User: The target is a DUF4258 domain-containing protein from Thermodesulfobacteriota.

Target sequence: MTFNPAEEIDNEKAHSIIRDIVSGGEVIVSSHAKKRMIERRYSMQDVEHILTRGKITRKELKDTTHSWAYTIKGDDLEGDEGGVVTVIVSRQACAIITVLG

Starting minibinder: MAKFYSLPPFSEEELEDILKNGDKYKKIINELYKKAKNMDEFFELLKKRFGINFATRVIYFFRSMGTKPYSIEELYKFLILQNKFFSEEQ

Structure prediction before any mutation:
């Protein structure tokens, strides 16, 4: 098995994977992201809503994870615009790096 | 509905164990890597053996290393860097 550490996939495919993860996979929340969620009063449901209903507005290759980080923006459950930055760990798991708002 | 997990920093004791028992860790990680059919299965095997926190960080490490051979000291240093970047003090 050969692993490509910097494999880039298009935004449509990335978002499809992220939506699949949110529907039945595992969402891993970093200590930083948890702190940001508390500060912004985001629930896990707000994060799920933004990840599934929002749009990828940015992707950035992060040195710390050597992985593409996707910024997804959309409305939270109260209708206010927010954002979630996430990295795909596997087809079944993603990591939340931070939340915006 | 997804399951949510925390990604806490590794303790100093956990990091020291990895370094002190590096040959054991490296042997197991490499065996799981060879057994896995793809990176998704590798993550699942790591998760089953070591838990989701370690598995996630090893996936990040392997992405950073590419096809290069690695040492346990390189993994150790990477985990320290990750603790720094993902802690509340970053």
């Amino acid at each position: 098995m050969t692993f490509n550490p910097a494999e880039e996939i298009d935004n449509e495919k990335a978002h499809s994977i992220i939506r699949d993860i949110v529907s039945g996979g595992e969402v891993i929340v970093s200590s930083h992201a948890k702190k940001r969620m508390i500060e912004r009063r985001y629930s896990m449901q707000d994060v799920e809503h933004i990840l599934t209903r929002g749009k990828i507005t940015r992707k950035e290759l992060k040195d710390t994870t050597h992985s593409w980080a996707y910024t997804i923006k959309g409305d939270d459950l109260e209708g206010d615009e927010g954002g979630v930055v996430t990295v795909i760990v596997s087809r079944q798991a993603c990591a939340i790096i931070t939340v915006l708002g | 509905m997804a399951k949510f997990y925390s990604l806490p920093p590794f303790s100093e004791e956990e990091l020291e164990d990895i370094l002190k028992n590096g040959d054991k860790y490296k042997k197991i990680i490499n065996e799981l890597y060879k057994k896995a059919k793809n990176m998704d299965e590798f993550f699942e095997l790591l998760k089953k053996r070591f838990g989701i926190n370690f598995a996630t960080r090893v996936i990040y490490f392997f992405r950073s290393m590419g096809t290069k051979p690695y040492s346990i000291e390189e993994l150790y240093k990477f985990l320290i860097l990750q603790n720094k970047f993902f802690s509340e003090e970053q």

Advisor: All structures and effects on binding here come from computed models of the complex, not from measurements.

User: Is D40A/R63W/Q82L in the binder expected to be affinity-enhancing or affinity-reducing?

Advisor: It is expected to be reducing, so the start remains the current lead. There, binder D40 hydrogen-bonds to the backbone of target R91, and binder R63 to target S67 and the backbone of I88 and V89. The replacements probably disturb these bonds, but the new design cannot be placed reliably.

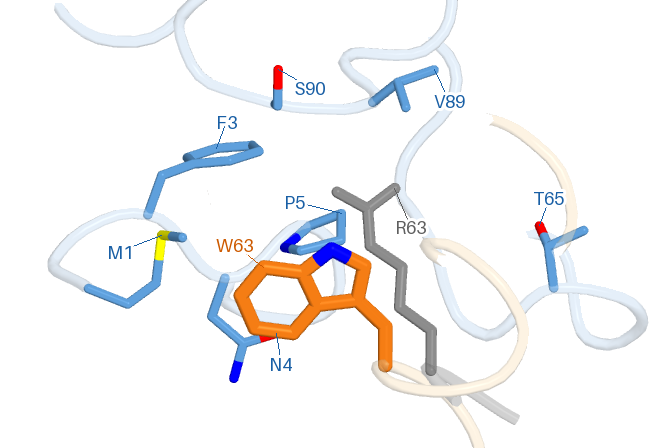
R63W is shown near target P5, T65 and V89, with the old side chain gray, the new one orange and target residues blue. These views use one predicted model apiece and draw its polar contacts as dashes; some don't hold up in repeat predictions, and the text doesn't count them.

User: Will the target be bound less tightly after D40K/E44N?

Advisor: Yes, far less tightly in the prediction. E44N removes a negative charge close to target E26, while D40K gives up the aspartate that bonds to target R91. A lysine might repel that arginine, though no dependable structure emerges to show it.

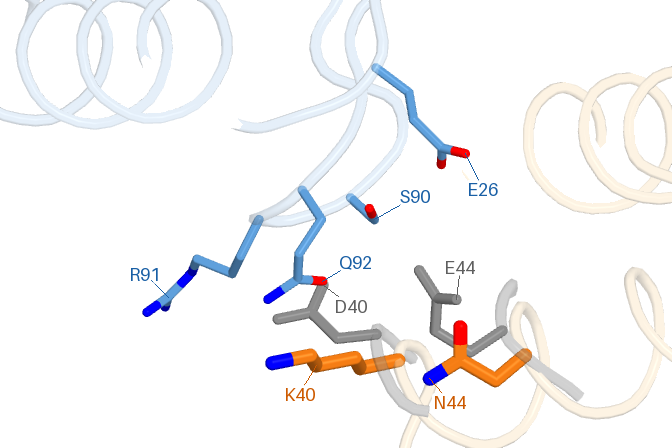
D40K/E44N is overlaid on the earlier pose beside target E26 and R91.

User: How does Y60F/G66L alter the way the binder recognises the target?

Advisor: Predicted recognition improves greatly, and this design becomes the current lead. Binder F60 rests against target T65, V87 and V89 just as the tyrosine does, and binder position 66 has no consistent contact before or after. Shedding a hydroxyl may suit the nonpolar valines, but the contacts do not explain the gain or say which replacement supplies it.

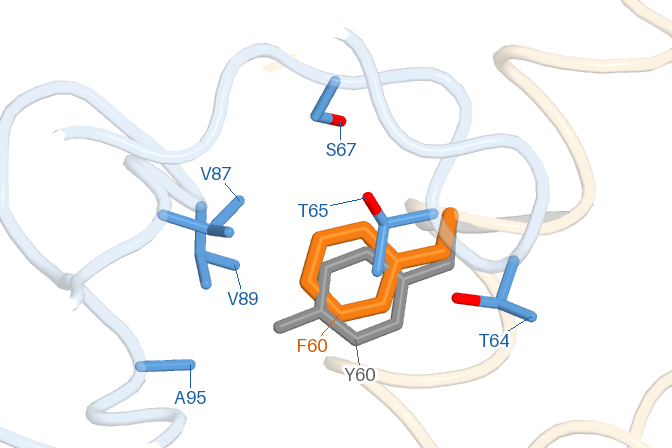
Y60F is shown with target T65, V87 and V89.

User: Does F43L/F60L/Q90R reduce binding to the target?

Advisor: Yes, predicted binding falls sharply. In the current lead, binder F43 covers target V89, S90 and A93, binder F60 also meets V89, and binder Q90 lies against target H32 and I97. Leucines may fill the rings' space poorly, but the new arrangement is uncertain.

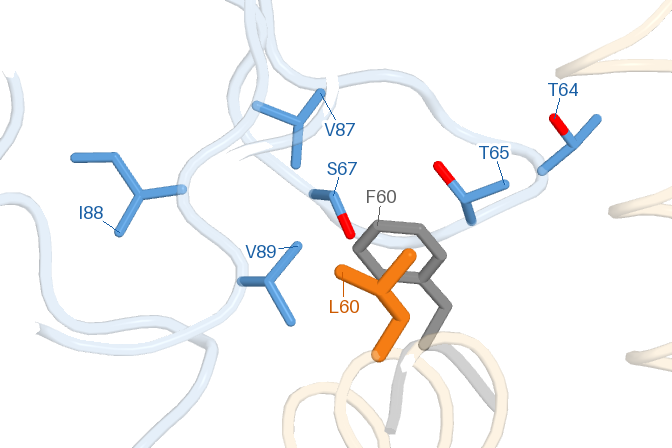
F60L is shown with target T65, V87 and V89.

User: Is F4I/F43Q/S87H expected to enhance or reduce affinity?

Advisor: It is expected to reduce it greatly. Binder F4 contacts target V27, V29, M44 and E48, of which isoleucine keeps only M44. Binder Q43 merely grazes target V89 and S90, and binder position 87 stays peripheral. Lost packing at both phenylalanine sites is the likely cost.

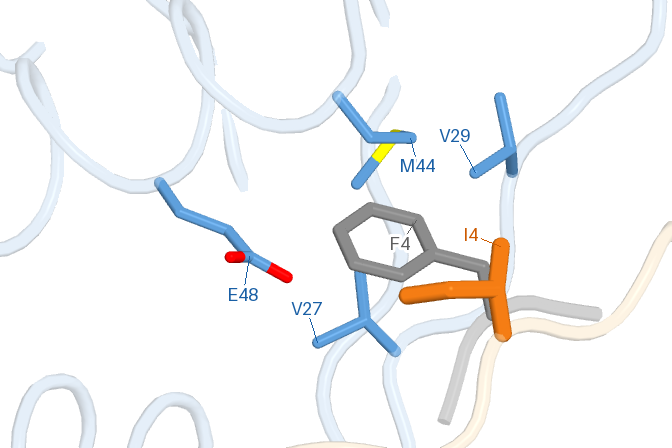
F4I is shown with target V27, V29, M44 and E48.

User: Will the target be held less tightly after F4L/F60Y/F85V?

Advisor: Yes, it is predicted to be held far less tightly. The design restores the hydroxyl at binder position 60 and removes the rings of binder F4 and F85, the latter lying on target T64 and I97. The modelled complex is too uncertain to give new contacts.

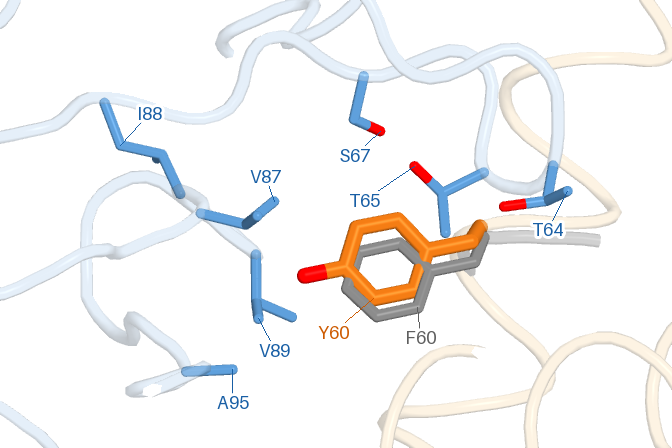
F60Y is shown with target T65, V87 and V89.

User: How does T56Y/I59V alter recognition of the target?

Advisor: Modelled recognition worsens greatly. Binder T56 sits against target I28 and V89, while binder I59 only brushes V89. Tyrosine may be too bulky for the threonine's place, although there is no trustworthy pose to confirm that.

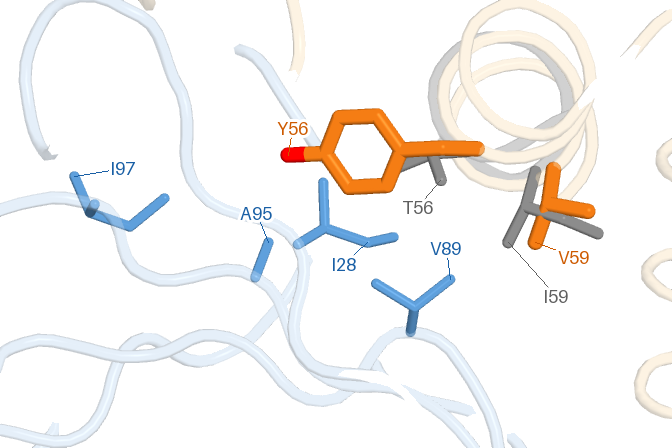
T56Y/I59V is shown with target I28, V89, A95 and I97.

User: Does Y5K/R63K/L81K reduce binding?

Advisor: No, predicted binding holds, though the replacements are not carried forward. Binder K5 trades a hydrogen bond to target E26 for a salt bridge and keeps the backbone pairing with target V27 and V29. Binder K63 still bonds to target S67 and I88 but loses V89, while binder K81 adds a salt bridge to target D63. Gains and losses may cancel.

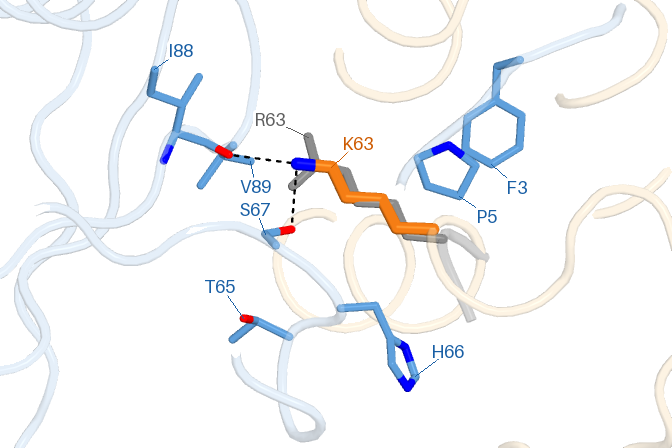
R63K is shown with target P5, S67, I88 and V89.

User: Is K3N/M39T expected to be affinity-enhancing or affinity-reducing?

Advisor: It is expected to be reducing. Binder N3 keeps the backbone bonds to target G25 and V27, and binder position 39 only skims the target's N-terminus either way. Binder Y5 loses its hydrogen bond to target E26, but the replaced positions themselves offer little explanation.

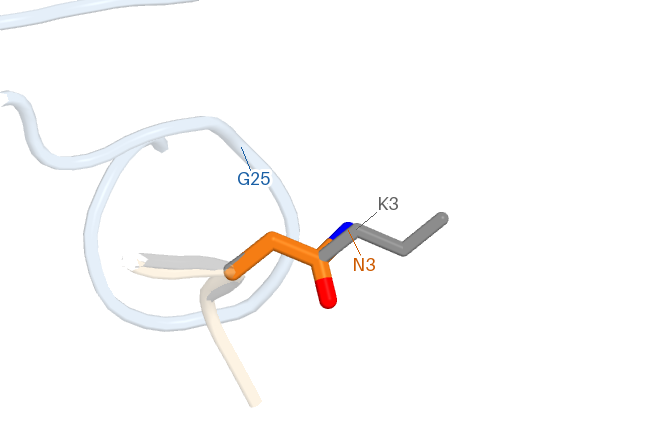
K3N is shown beside target G25.

User: Will the target be bound less tightly after F60S/F86W?

Advisor: No, about equally tightly in the prediction, so the current lead stays. Binder S60 keeps target T65 but loses V87 and V89, and binder R63 loses its bonds to target S67 and I88. Binder W86 retains target S30 and I97 and also reaches T65 and A95, so the larger ring may compensate.

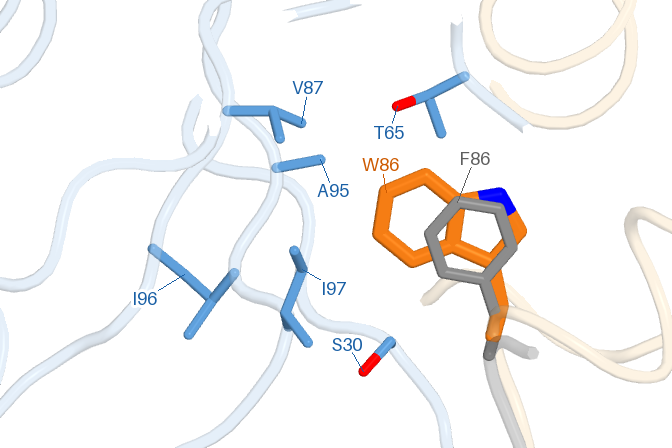
F86W is shown with target S30, T65, A95 and I97.

User: How does Y33F/T67G change the way the target is recognised?

Advisor: Predicted recognition improves, making this design the current lead. Binder Y33 has no lasting contact, whereas F33 settles against target M1 and F3. Target F3 also gains packing from binder M39 and a light touch from binder G67. A less polar surface plausibly suits the target's N-terminus, though neither replacement is tested alone.

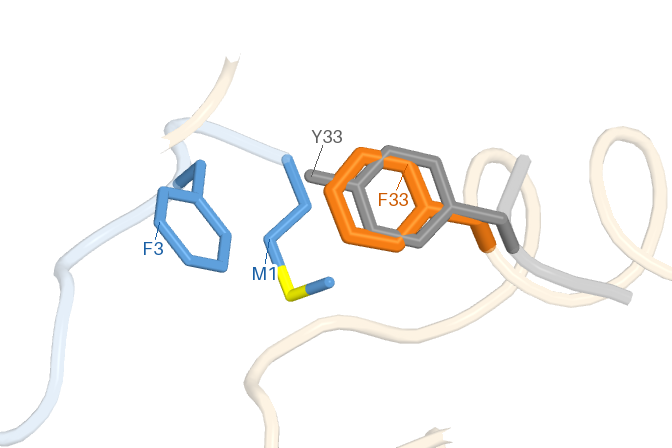
Y33F is shown with target M1 and F3.

User: Does F43W/K47Y/T56K reduce binding to the target?

Advisor: Yes, computed binding drops steeply. K47Y removes the charge that pairs with target E26, T56K puts a charge where threonine meets target I28 and V89, and F43W enlarges the ring beside V89. Any of these could hurt, and the models settle on no clear placement.

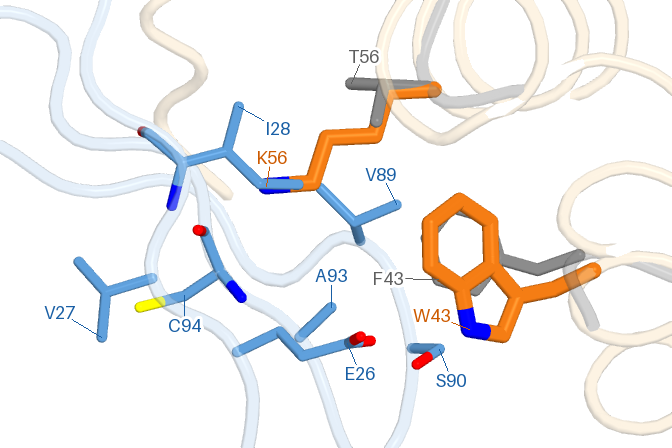
F43W/T56K is overlaid on the earlier pose near target I28, V89 and A93.

User: Is S6D/Q82L/E89P expected to enhance or reduce affinity?

Advisor: It is expected to enhance it, and this design becomes the current lead. Binder S6 hardly reaches the target, but D6 forms a salt bridge with target K34. Binder L82 remains marginal, and binder P89 lies on target H32 as the glutamate does. The new charge pair is a plausible contributor, but its effect is not isolated.

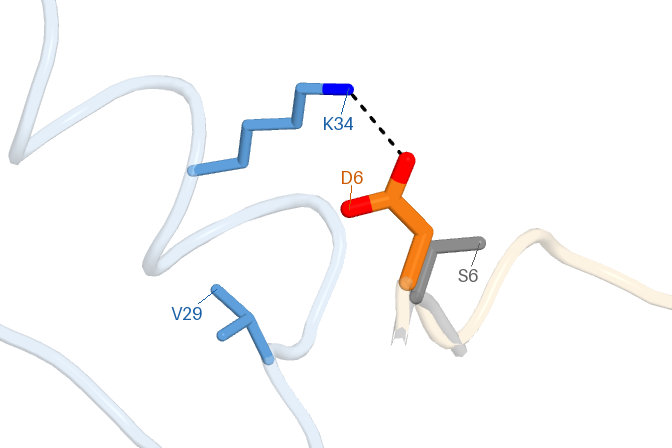
S6D is shown with target V29 and K34.

User: Will the target be held less tightly after F4L/Y5K/R63A?

Advisor: Yes, far less tightly, according to the prediction. Alanine cannot make binder R63's bonds to target S67, I88 and V89, and leucine replaces the ring lying among target V27, V29 and M44. Y5K is tolerated in an earlier combination, so suspicion falls on the other two, though the new geometry is unresolved.

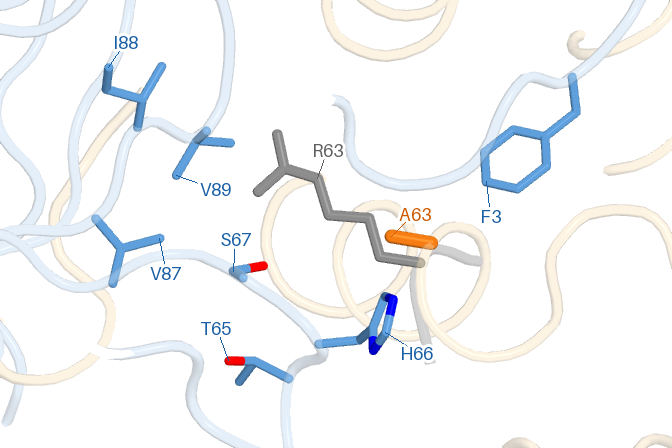
R63A is overlaid on the earlier pose near target S67, I88 and V89.

User: How does K3A/F4H alter recognition?

Advisor: Predicted recognition is essentially unchanged, and the current lead stays. Binder A3 keeps the bonds to target G25 and V27, which need only backbone. Binder H4 loses the phenylalanine's contact with target V27, V29 and V47 but still meets M44 and E48. A new hydrogen bond to E48 may offset the loss.

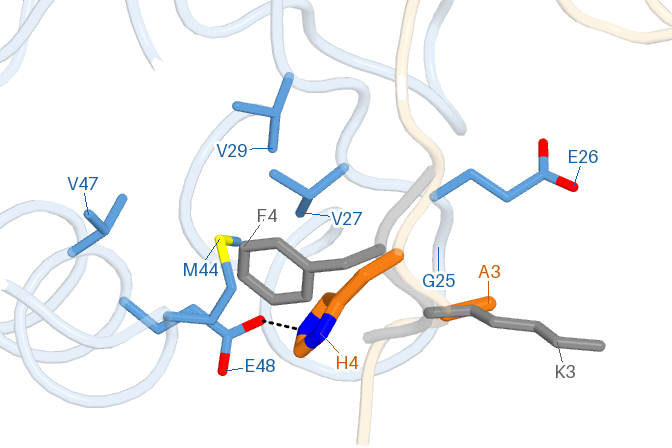
K3A/F4H is shown with target G25, V27, M44 and E48.

User: Does F43K/P89E reduce binding?

Advisor: Yes, it greatly reduces predicted binding. P89E restores a glutamate that earlier leads carry beside target H32, so F43K is the likelier cause, putting a charge where a ring covers target V89, S90 and A93. That is an inference, as the new contacts cannot be assigned.

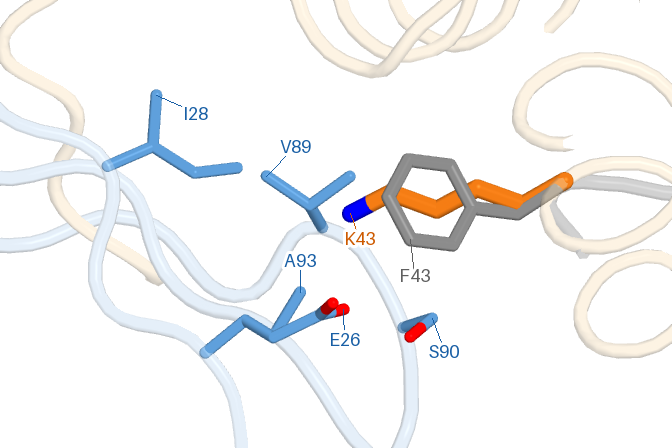
F43K is overlaid on the earlier pose near target V89, S90 and A93.

User: Is E44N/R63Q/E88H expected to be affinity-enhancing or affinity-reducing?

Advisor: It is expected to be reducing. Binder Q63 touches target P5 and keeps the bond to S67, but lacks arginine's bonds to the backbone of target I88 and V89. Binder H88 loses a faint contact with target H32. These losses may outweigh any relief from E44N removing a like charge near target E26.

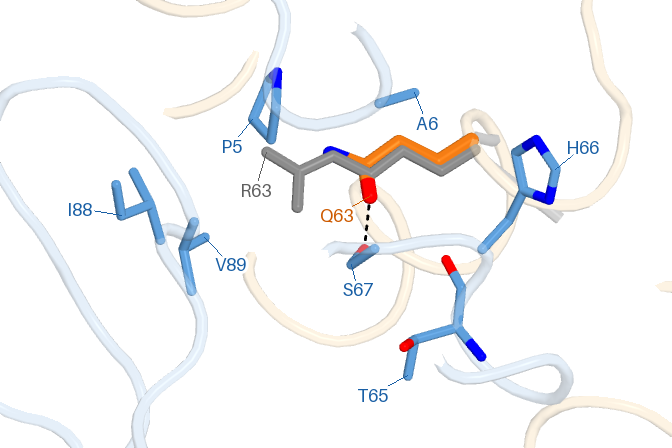
R63Q is shown with target P5, S67, I88 and V89.

User: Will the target be bound less tightly after A2L/F60T?

Advisor: Yes, far less tightly in the models. Binder A2 lies against target V22 and shares a backbone bond with it, whereas L2 contacts target E48 instead. Binder T60 keeps target T65 but loses S67, V87 and V89. Both the shifted N-terminus and the missing ring probably contribute.

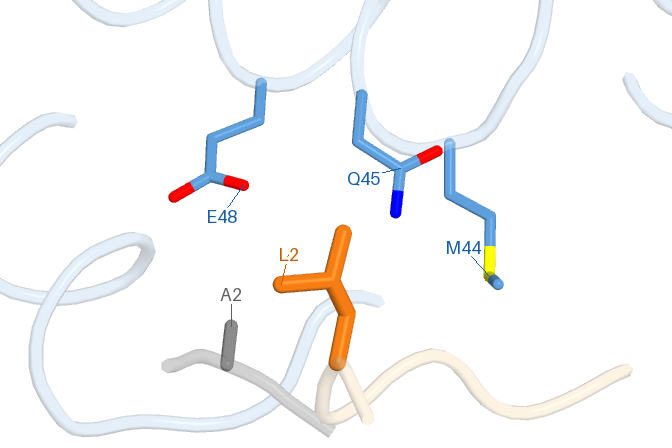
A2L is shown near target M44, Q45 and E48, with the old binder overlaid on the new pose.

User: Which design comes out best overall?

Advisor: The one carrying S6D/Y33F/Y60F/G66L/T67G/Q82L/E89P. It is predicted to bind far better than the start, with a confidently modelled interface.

Its sequence: MAKFYDLPPFSEEELEDILKNGDKYKKIINELFKKAKNMDEFFELLKKRFGINFATRVIFFFRSMLGKPYSIEELYKFLILLNKFFSEPQ

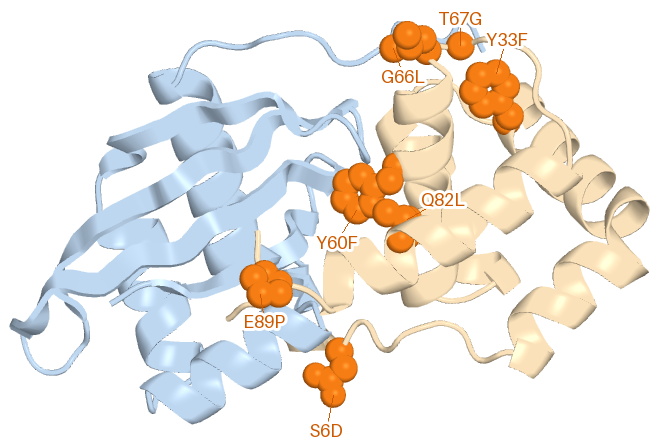
The whole final complex is shown with the target pale blue, the binder pale orange and side chains that differ from the start as orange spheres.

User: What does this target want from a binder?

Advisor: The predictions favor a binder strand that pairs backbone to backbone with target G25, V27 and V29, preceded by a small residue at binder position 2. Binder position 4 appears to prefer a flat ring, phenylalanine or histidine, against target M44 and E48. Complementary charges lie alongside, with binder D6 facing target K34 and binder K47 facing target E26.

Around target V89, they favor phenylalanines at binder positions 43 and 60, a compact threonine at 56, and a long, positive hydrogen-bond donor, arginine or lysine, at 63. Farther out, nonpolar binder F33 and M39 meet target M1 and F3, and an aromatic residue at binder position 86 covers target S30 and I97.

Designs are predicted to fare worse when they replace binder D40 or F43, put an aliphatic side chain at 4, or bring bulk or charge to 56. Shrinking binder F60 is tolerated only in the design that also carries F86W. Because every design combines replacements, these preferences for individual positions remain inferences.